Mutating an antibody Fv against a bacterial VRR-NUC domain protein

The target was a bacterial protein containing a VRR-NUC domain, and the sequence used may be just one domain of it. The site was a short strand together with the helices and loops around it.

Target sequence: MSRWARRADANQMPIVQALRAAGCQVVPTHTVGQGFPDLVVKFGSRVMLLEIKDPAKPPSARKLTPAQAEFHEAWSGVIYVVETPEEAVRIATDSLFEAR

Starting Fv: VH: EVQLVESGGGLVQPGGSLRLSCAASGFRFVKYGMNWVRQAPGKGLEWVSYIKQVGVTIYYADSVKGRFTISRDNAKNSLYLQMNSLRAEDTAVYYCARPKFPSTVYSPFAHWGQGTLVTVSS VL: DIQLTQSPSSLSASVGDRVTITCQASQDIDDDLNWYQQKPGKAPKLLIYDATKLQTGVPSRFSGSGSGTDFTFTISSLQPEDIATYYCQQDYSDNSYTFGGGTKVEIK

Co-folded model of the target and the binder:
């Protein structure tokens, strides 16, 4: 049985559950590779890419890997890095950034 | 080309307030977390505050917690620092800094503005 | 907090000399150590990141080495335009960036 097929950060399922409860469509993409983000999230007409980092892990394990850093730099759109369900839901459902 | 331009510095009495602004251009502002870093005259660099892309995650240095508020307006490509209850030790050049890597606090500061001087004295 | 101790605090050297600056961390920070140059009256400029990686556009006479707690920054052949203060900085911690105290480099 492949270890790659089932591996995800421990906080991924709580984040996915919170996003779905808030009305988002969520597609896990953590197995895609090549630095691609962990989730594709849709809320209304917005489609977002989320990278998940586990706050229970040491800082070195919460940094972008070299492949992720390259993908993030090359991607013309925005990729959000999230650590908690609250953070993910806020980012996904807030259609306006706070303005001054 | 990435440009960061600070403004709003000046002379203020202790206990006073100032609001700093940083205008960003040449990159997609919403893609990056943003920082304020300060340097007292003749002294080293001190990180002040960080705000994530949409303003959900905010960090402050202990020396400014409760007195300074970082904010951003992604529609105007602008970063702000509201400084209240100013003290003499807040006298510094304040820099707006963008990380090398988007979406992470674990990044060097690859781009800096020119700085704006804040002087707190009687 | 993670303390960074730079040595020396200042130095004078001749054009063409090899210049070495050290930075010591109070704990193991892997390779999460960056080096900046700040010329008089200017903003800092990133030279080296992740201890050894040269930032785009930075001359190859600048280099960095080390990991863990002991880091070294080297200018292989000092140039007149390298008069500046150099700072190390850690990005290992997520809420407390620390800079070294700086090393002022002057030409004799």
């Amino acid at each position: 049985m492949s270890r790659w097929a089932r591996r995800a950060d421990a906080n991924q399922m709580p984040i996915v559950q919170a996003l779905r409860a808030a009305g988002c469509q969520v597609v896990p993409t953590h197995t895609v590779g090549q630095g691609f983000p962990d989730l594709v999230v849709k809320f209304g007409s917005r489609v977002m890419l989320l990278e998940i980092k586990d706050p229970a892990k040491p800082p070195s394990a919460r940094k972008l890997t070299p492949a992720q850093a390259e993908f993030h730099e090359a991607w013309s759109g925005v990729i959000y890095v999230v650590e908690t369900p609250e953070e993910a839901v806020r980012i996904a459902t807030d259609s306006l950034f706070e303005a001054r | 080309e990435v440009q960061l331009v600070e403004s709003g510095g000046g002379l203020v009495q202790p206990g006073g307030s100032l609001r700093l602004s940083c205008a960003a251009s040449g990159f997609r502002f919403v893609k990056y977390g943003m920082n304020w870093v300060r340097q007292a005259p003749g002294k080293g660099l001190e990180w002040v505050s960080y705000i994530k892309q949409v303003g959900v995650t905010i960090y402050y240095a202990d020396s400014v917690k409760g007195r300074f508020t970082i904010s951003r307006d992604n529609a105007k490509n602008s970063l702000y620092l509201q400084m209240n209850s100013l003290r003499a030790e807040d006298t510094a050049v304040y820099y707006c800094a963008r990380p090398k890597f988007p979406s992470t606090v674990y990044s060097p500061f690859a781009h800096w503005g020119q700085g704006t001087l804040v002087t707190v004295s009687s | 907090d993670i303390q960074l101790t730079q040595s020396p605090s200042s130095l004078s050297a001749s054009v063409g000399d090899r210049v070495t600056i050290t930075c010591q961390a109070s704990q193991d920070i892997d390779d999460d150590l960056n080096w900046y140059q700040q010329k008089p009256g200017k903003a800092p400029k990133l030279l080296i990141y992740d201890a050894t990686k040269l930032q785009t556009g930075v001359p190859s006479r600048f280099s960095g080495s080390g990991s863990g707690t002991d880091f070294t920054f080297t200018i292989s052949s000092l140039q007149p335009e390298d008069i500046a203060t150099y700072y190390c900085q850690q990005d290992y911690s997520d809420n407390s960036y620390t800079f070294g105290g700086g090393t002022k480099v002057e030409i004799k």

Binder residues are marked VH or VL, and unmarked residues are the target's. Numbering is sequential along each chain. The structures and effects on binding are a model's predictions, presumably reasonable but never measured. Each step was made on the best design so far, the template.

The way I saw it, the first step, VH Y106L, was a non-event for predicted binding. This CDR-H3 tyrosine had lain against Pro59, Arg62 and Lys63 and hydrogen-bonded to Arg62. Leucine let go of Arg62 but kept the other packing, while VL Asp91 gained a salt bridge to Lys63 and VL Tyr92 reached Ser60, perhaps in compensation. The starting Fv remained the template.

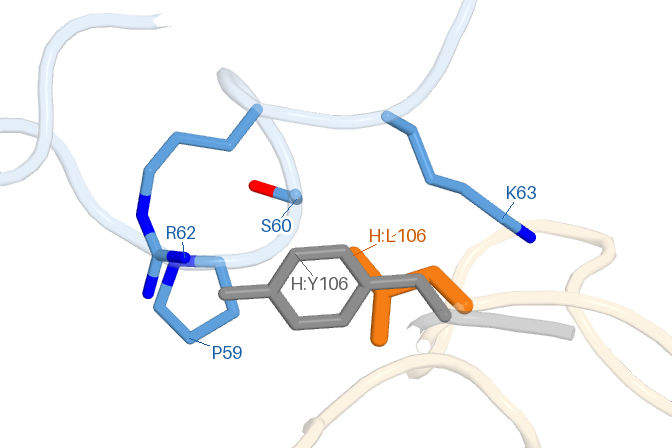
VH Y106L near Pro59, Ser60, Arg62 and Lys63, with the old side chain gray, the new one orange and target residues blue. In every panel, a dashed line is a polar contact in that particular model; a bond that most other predictions lack is treated as absent in the text.

Next came VH P102G, probably indistinguishable from the template in modelled affinity. The proline, also in CDR-H3, had rested on the helical His72, whereas glycine made no lasting contact. That packing seemed dispensable, but the mutation was not kept.

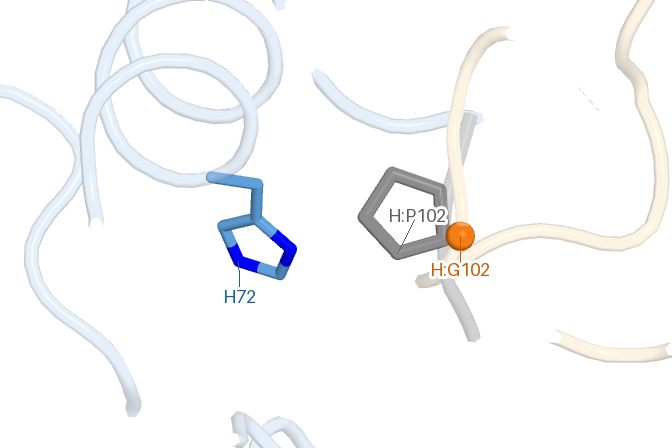
VH P102G beside target His72.

The binder with VH Y106V was predicted to be a weaker hit than the template. The model could not place it reliably, so there were no new contacts to read. Since leucine had been tolerated, I suspected that the shorter, beta-branched valine failed to reach Pro59 and Lys63, or distorted the loop.

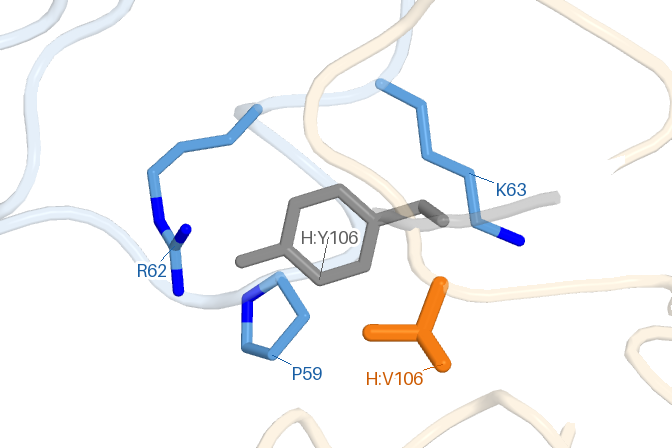
VH Y106V with target Pro59, Arg62 and Lys63.

VH K52D was a probable impairment to computed binding. The CDR-H2 lysine had hydrogen-bonded to the backbone of Val81 in the strand and formed a salt bridge with Glu87. Aspartate gave no dependable complex, plausibly because it cannot donate that hydrogen bond and would face a like charge.

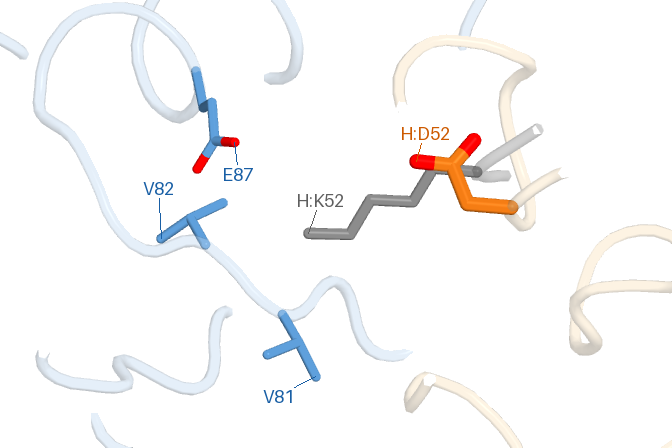
VH K52D with target Val81, Val82 and Glu87.

Carrying VH Q53M and VH V56Y, the binder formed a predicted interaction that matched the template's. Methionine exchanged the glutamine's hydrogen bond to the Ile79 backbone for packing against Tyr80, and tyrosine leaned on Arg90 where valine had met Glu87. Together these CDR-H2 exchanges came out even, and neither was retained.

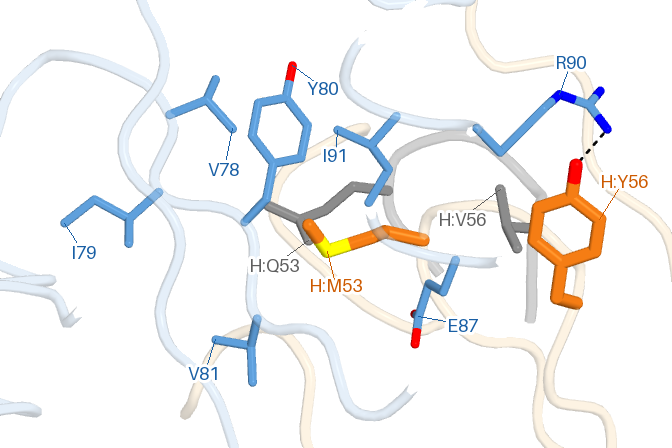
VH Q53M and V56Y among target Ile79, Tyr80, Glu87 and Arg90.

As I read it, VH Y106W with VL D30T left expected binding about where it was. Tryptophan behaved like leucine, covering Pro59 and Lys63 and releasing Arg62, and VL Asp91 again paired with Lys63. VL residue 30 only grazed Ser60 in either form. The template stood.

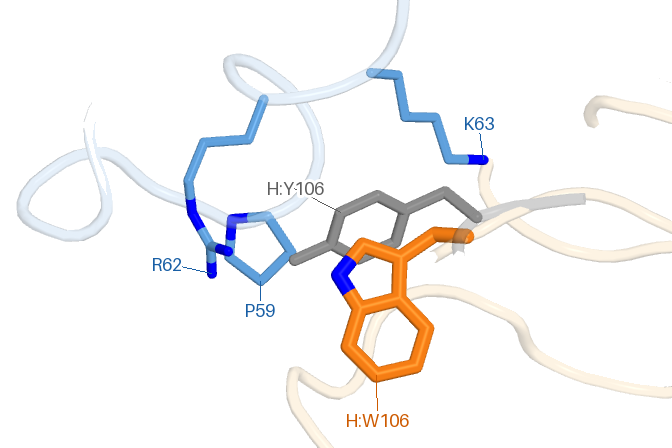
VH Y106W with target Pro59, Arg62 and Lys63.

Then came VH V30G with VH S107Y, predicted to bind more tightly than the template. In CDR-H1, glycine gave up the valine's contact with Phe97 and merely brushed Val78. In CDR-H3, where serine had held nothing steadily, tyrosine lay against Lys63 and Leu64 and hydrogen-bonded to the Leu64 backbone. VL Asp91 also bridged to Lys63. The tyrosine was a tempting explanation, but neither mutation was tested alone. Both entered the template.

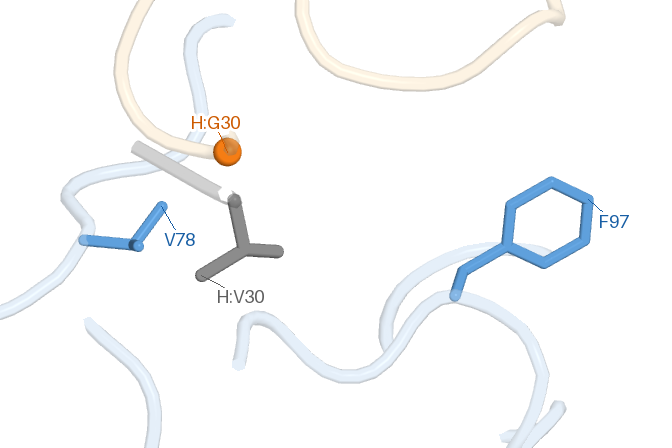
VH V30G with target Val78 and Phe97.

With VH Q53N and VL D30E, the binder was modelled as a hit comparable to the new template. Asparagine, a methylene shorter, lost the hydrogen bonds glutamine made to the backbone of Ile79 and Val81, while the longer glutamate in CDR-L1 gained one to Ser60. The effects may have cancelled, and the pair was set aside.

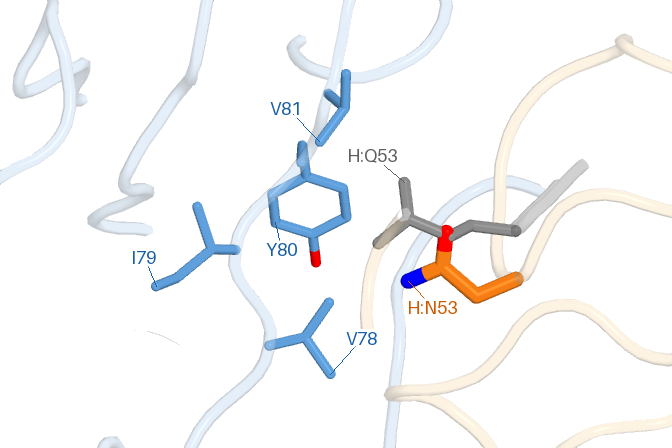
VH Q53N alongside target Val78, Ile79, Tyr80 and Val81.

VH S103D with VH Y107D probably impaired binding, according to the model, which found no convincing arrangement. The serine had sat against Val81 and the tyrosine against Lys63 and Leu64. Burying carboxylates beside nonpolar side chains would be costly, as might losing the ring, though I could not divide the blame.

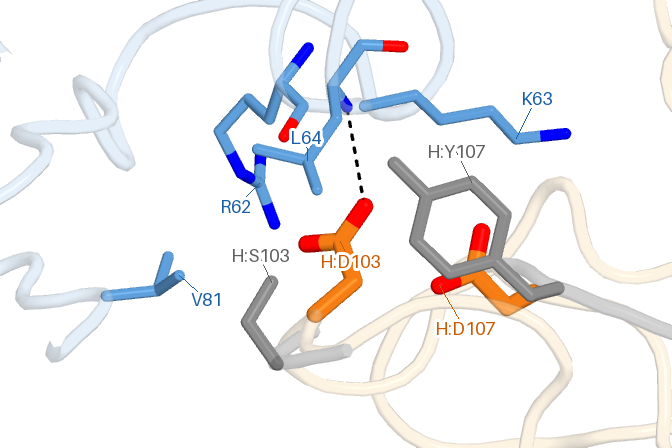
VH S103D and Y107D with target Arg62, Lys63, Leu64 and Val81.

Carrying VL D91Y, the Fv was expected to hold the target about as well as the template did. The CDR-L3 salt bridge to Lys63 became a hydrogen bond plus packing against the same lysine, while VH Tyr107 lost its packing with Leu64. Lys63 apparently accepted either partner, and the aspartate stayed.

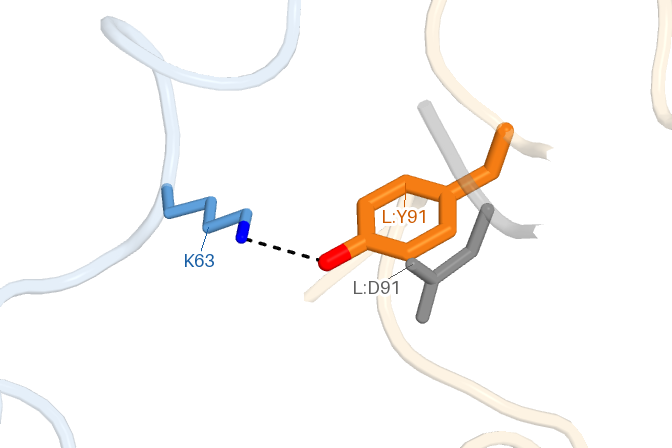
VL D91Y beside target Lys63.

To my eye, VH P102W with VH Y106M was a loss for predicted binding. Proline had touched His72 and tyrosine had engaged Arg62 and Lys63, but the mutant had no trustworthy placement. An indole may have been too bulky near His72, although the methionine could also have contributed.

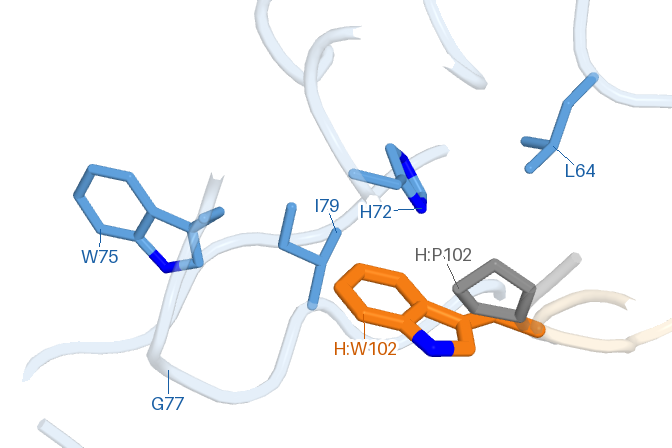
VH P102W among target Leu64, His72, Trp75 and Ile79.

The following step combined VH Q53W and VH P102G, probably looser than the template in the model. No reliable complex emerged. The glycine had been harmless in the starting Fv, so I leaned toward blaming the tryptophan, a large ring where glutamine had bonded to the backbone of Ile79 and Val81. The template had changed since then, however.

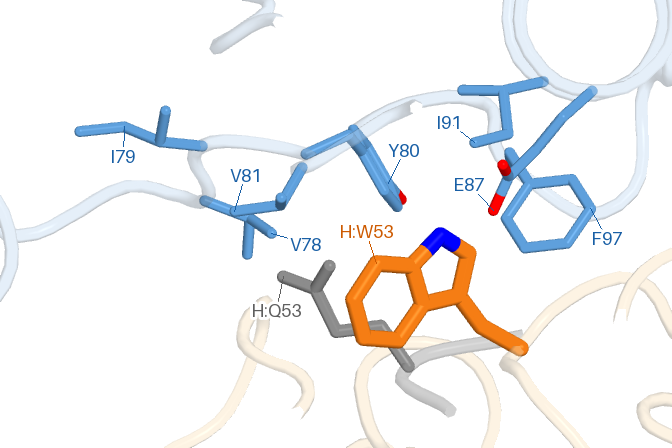
VH Q53W with target Ile79, Tyr80, Val81, Ile91 and Phe97.

The binder with VH K52H and VH Y107W was computed to be a comparable hit, leaving the template unchanged. Histidine preserved the hydrogen bond to the Val81 backbone without the Glu87 salt bridge, suggesting that the bridge was not essential. Tryptophan stayed against Lys63 but lost the tyrosine's hold on Leu64.

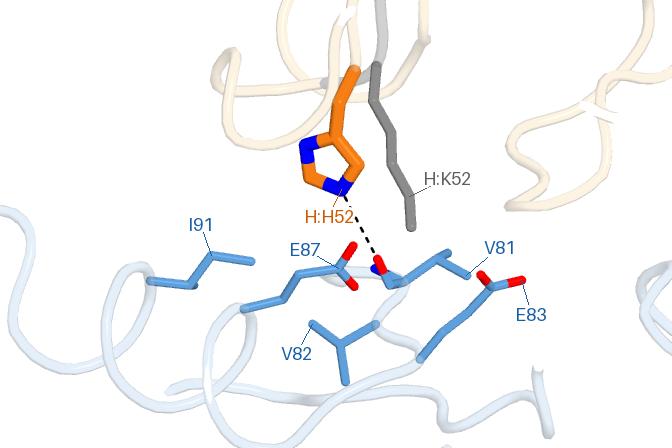
VH K52H near target Val81, Glu83 and Glu87.

VH R28N with VH F101P was a probable wash for predicted binding. The CDR-H1 arginine had bonded to the backbone of Ser76 and Arg100 and lain on Val78, and the CDR-H3 phenylalanine had covered Ala69. Their replacements hardly met the target. VH Pro102 shifted from His72 to Ala69 and Glu73, and VH Tyr106 bonded to Glu83, possibly making up the difference. Neither mutation was kept.

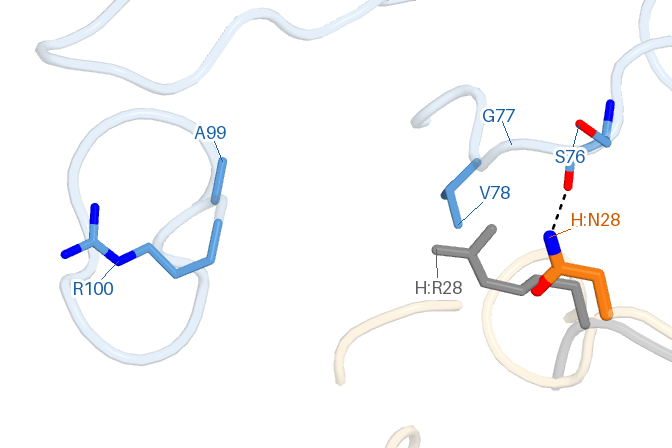
VH R28N with target Ser76, Gly77, Val78 and Arg100.

Carrying VH R28N and VH K31Q, the binder matched the template in modelled strength. This time asparagine hydrogen-bonded to the backbone of Ser76 and Gly77. Glutamine replaced the lysine's bonds to the His72 and Trp75 backbone with bonds to His72 and the Ile79 backbone, and touched Val78. This stretch seemed to accept various polar partners, and the template was unchanged.

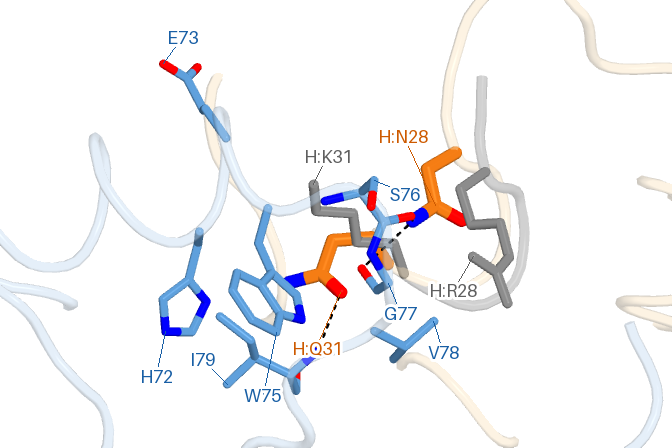
VH R28N and K31Q with target His72, Trp75, Ser76, Gly77 and Ile79.

The way I saw it, VH Y106H was a gain for predicted binding, and it joined the template. Histidine dropped the tyrosine's hydrogen bonds to Arg62 and Lys63 and settled against Pro59 and Lys63. VH Pro102 reached Leu64, while VL Asp91 lost its salt bridge. The contacts did not explain the gain, since leucine and tryptophan had packed similarly on the starting Fv without benefit.

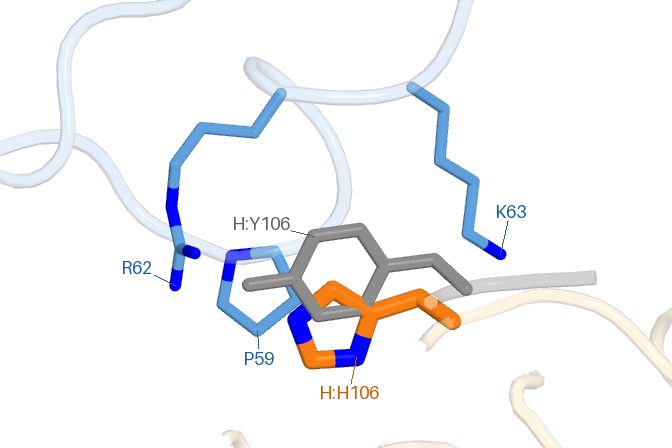
VH Y106H with target Pro59, Arg62 and Lys63.

Next was VH V56L, predicted to bind far more tightly than the template. Leucine kept the valine's contacts with Glu87 and Arg90 and extended to Phe97. I inferred that it buried more of the hydrophobic helical surface beside VH Val54. The tyrosine tried earlier had packed only against Arg90. Leucine was carried forward.

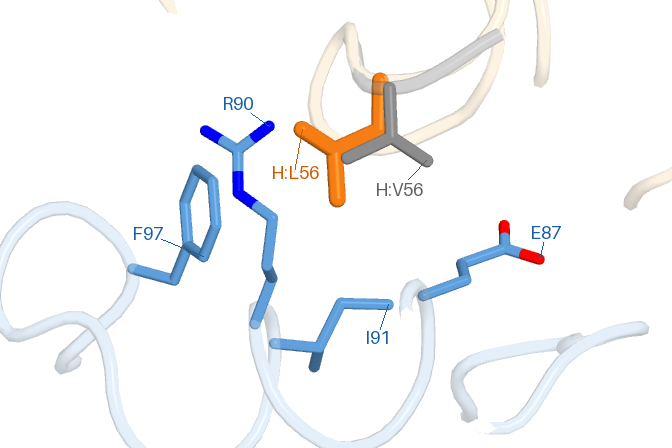
VH V56L with target Glu87, Arg90, Ile91 and Phe97.

The binder with VH R28T and VH P102S was a stronger predicted hit than the template. Threonine retained the hydrogen bond to the Ser76 backbone while shedding the arginine's packing against Gly77 and Val78. Serine hydrogen-bonded to His72, which the proline by then only skimmed. That bond may have helped, but the mutations were not separated, and both were kept.

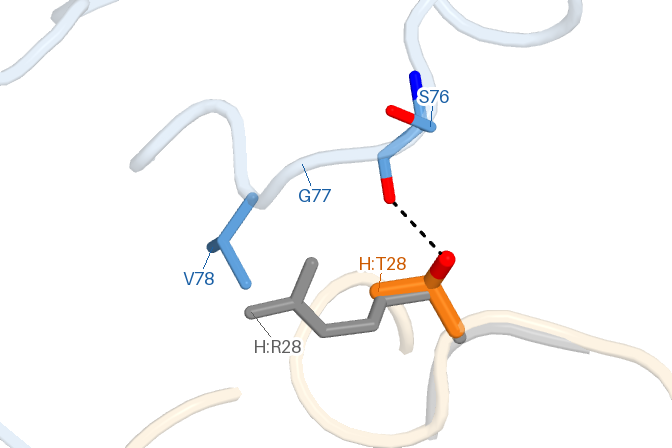
VH R28T with target Ser76, Gly77 and Val78.

That step gave the best design overall, predicted to bind far better than the starting Fv. It carried VH R28T, V30G, V56L, P102S, Y106H and S107Y, with VL unchanged.

Final Fv: VH: EVQLVESGGGLVQPGGSLRLSCAASGFTFGKYGMNWVRQAPGKGLEWVSYIKQVGLTIYYADSVKGRFTISRDNAKNSLYLQMNSLRAEDTAVYYCARPKFSSTVHYPFAHWGQGTLVTVSS VL: DIQLTQSPSSLSASVGDRVTITCQASQDIDDDLNWYQQKPGKAPKLLIYDATKLQTGVPSRFSGSGSGTDFTFTISSLQPEDIATYYCQQDYSDNSYTFGGGTKVEIK

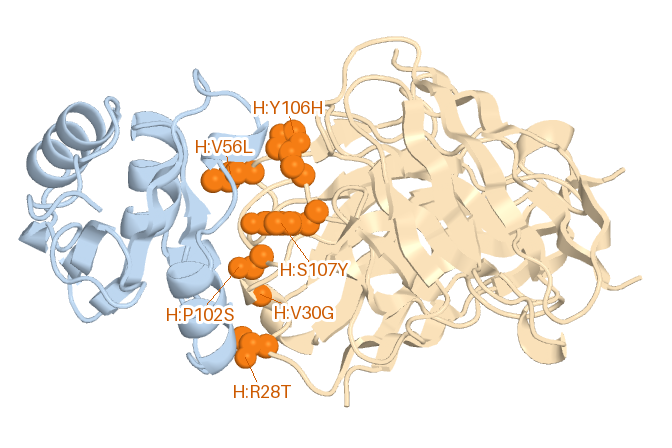
The whole final complex, with the target pale blue, the binder pale orange and side chains that differ from the start as orange spheres.

Against this target, the predictions favored a CDR-H2 that offered hydrogen bonds to the backbone around the strand and aliphatic side chains to the surface beside it. VH Lys52 and VH Gln53 supplied the bonds, VH Val54 covered Tyr80, Ile91 and Phe97, and VH Leu56, long enough to reach Phe97, brought the largest predicted gain.

In CDR-H3 they favored small residues at VH 102 and 103, facing His72 and Val81, histidine at VH 106 against Pro59 and Lys63, and an aromatic ring at VH 107 against Lys63. Polar side chains at VH 28 and 31 suited the backbone from His72 to Ser76. VL provided complementary charge, with VL Asp32 and VL Asp50 on Lys63 and VL Asp94 on Arg62, although those positions were never varied.

The predictions argued against aspartate at VH 52 and valine at VH 106. Less certainly, because the evidence came from paired mutations, they also disfavored aspartates at VH 103 and 107 and tryptophan at VH 53 or 102.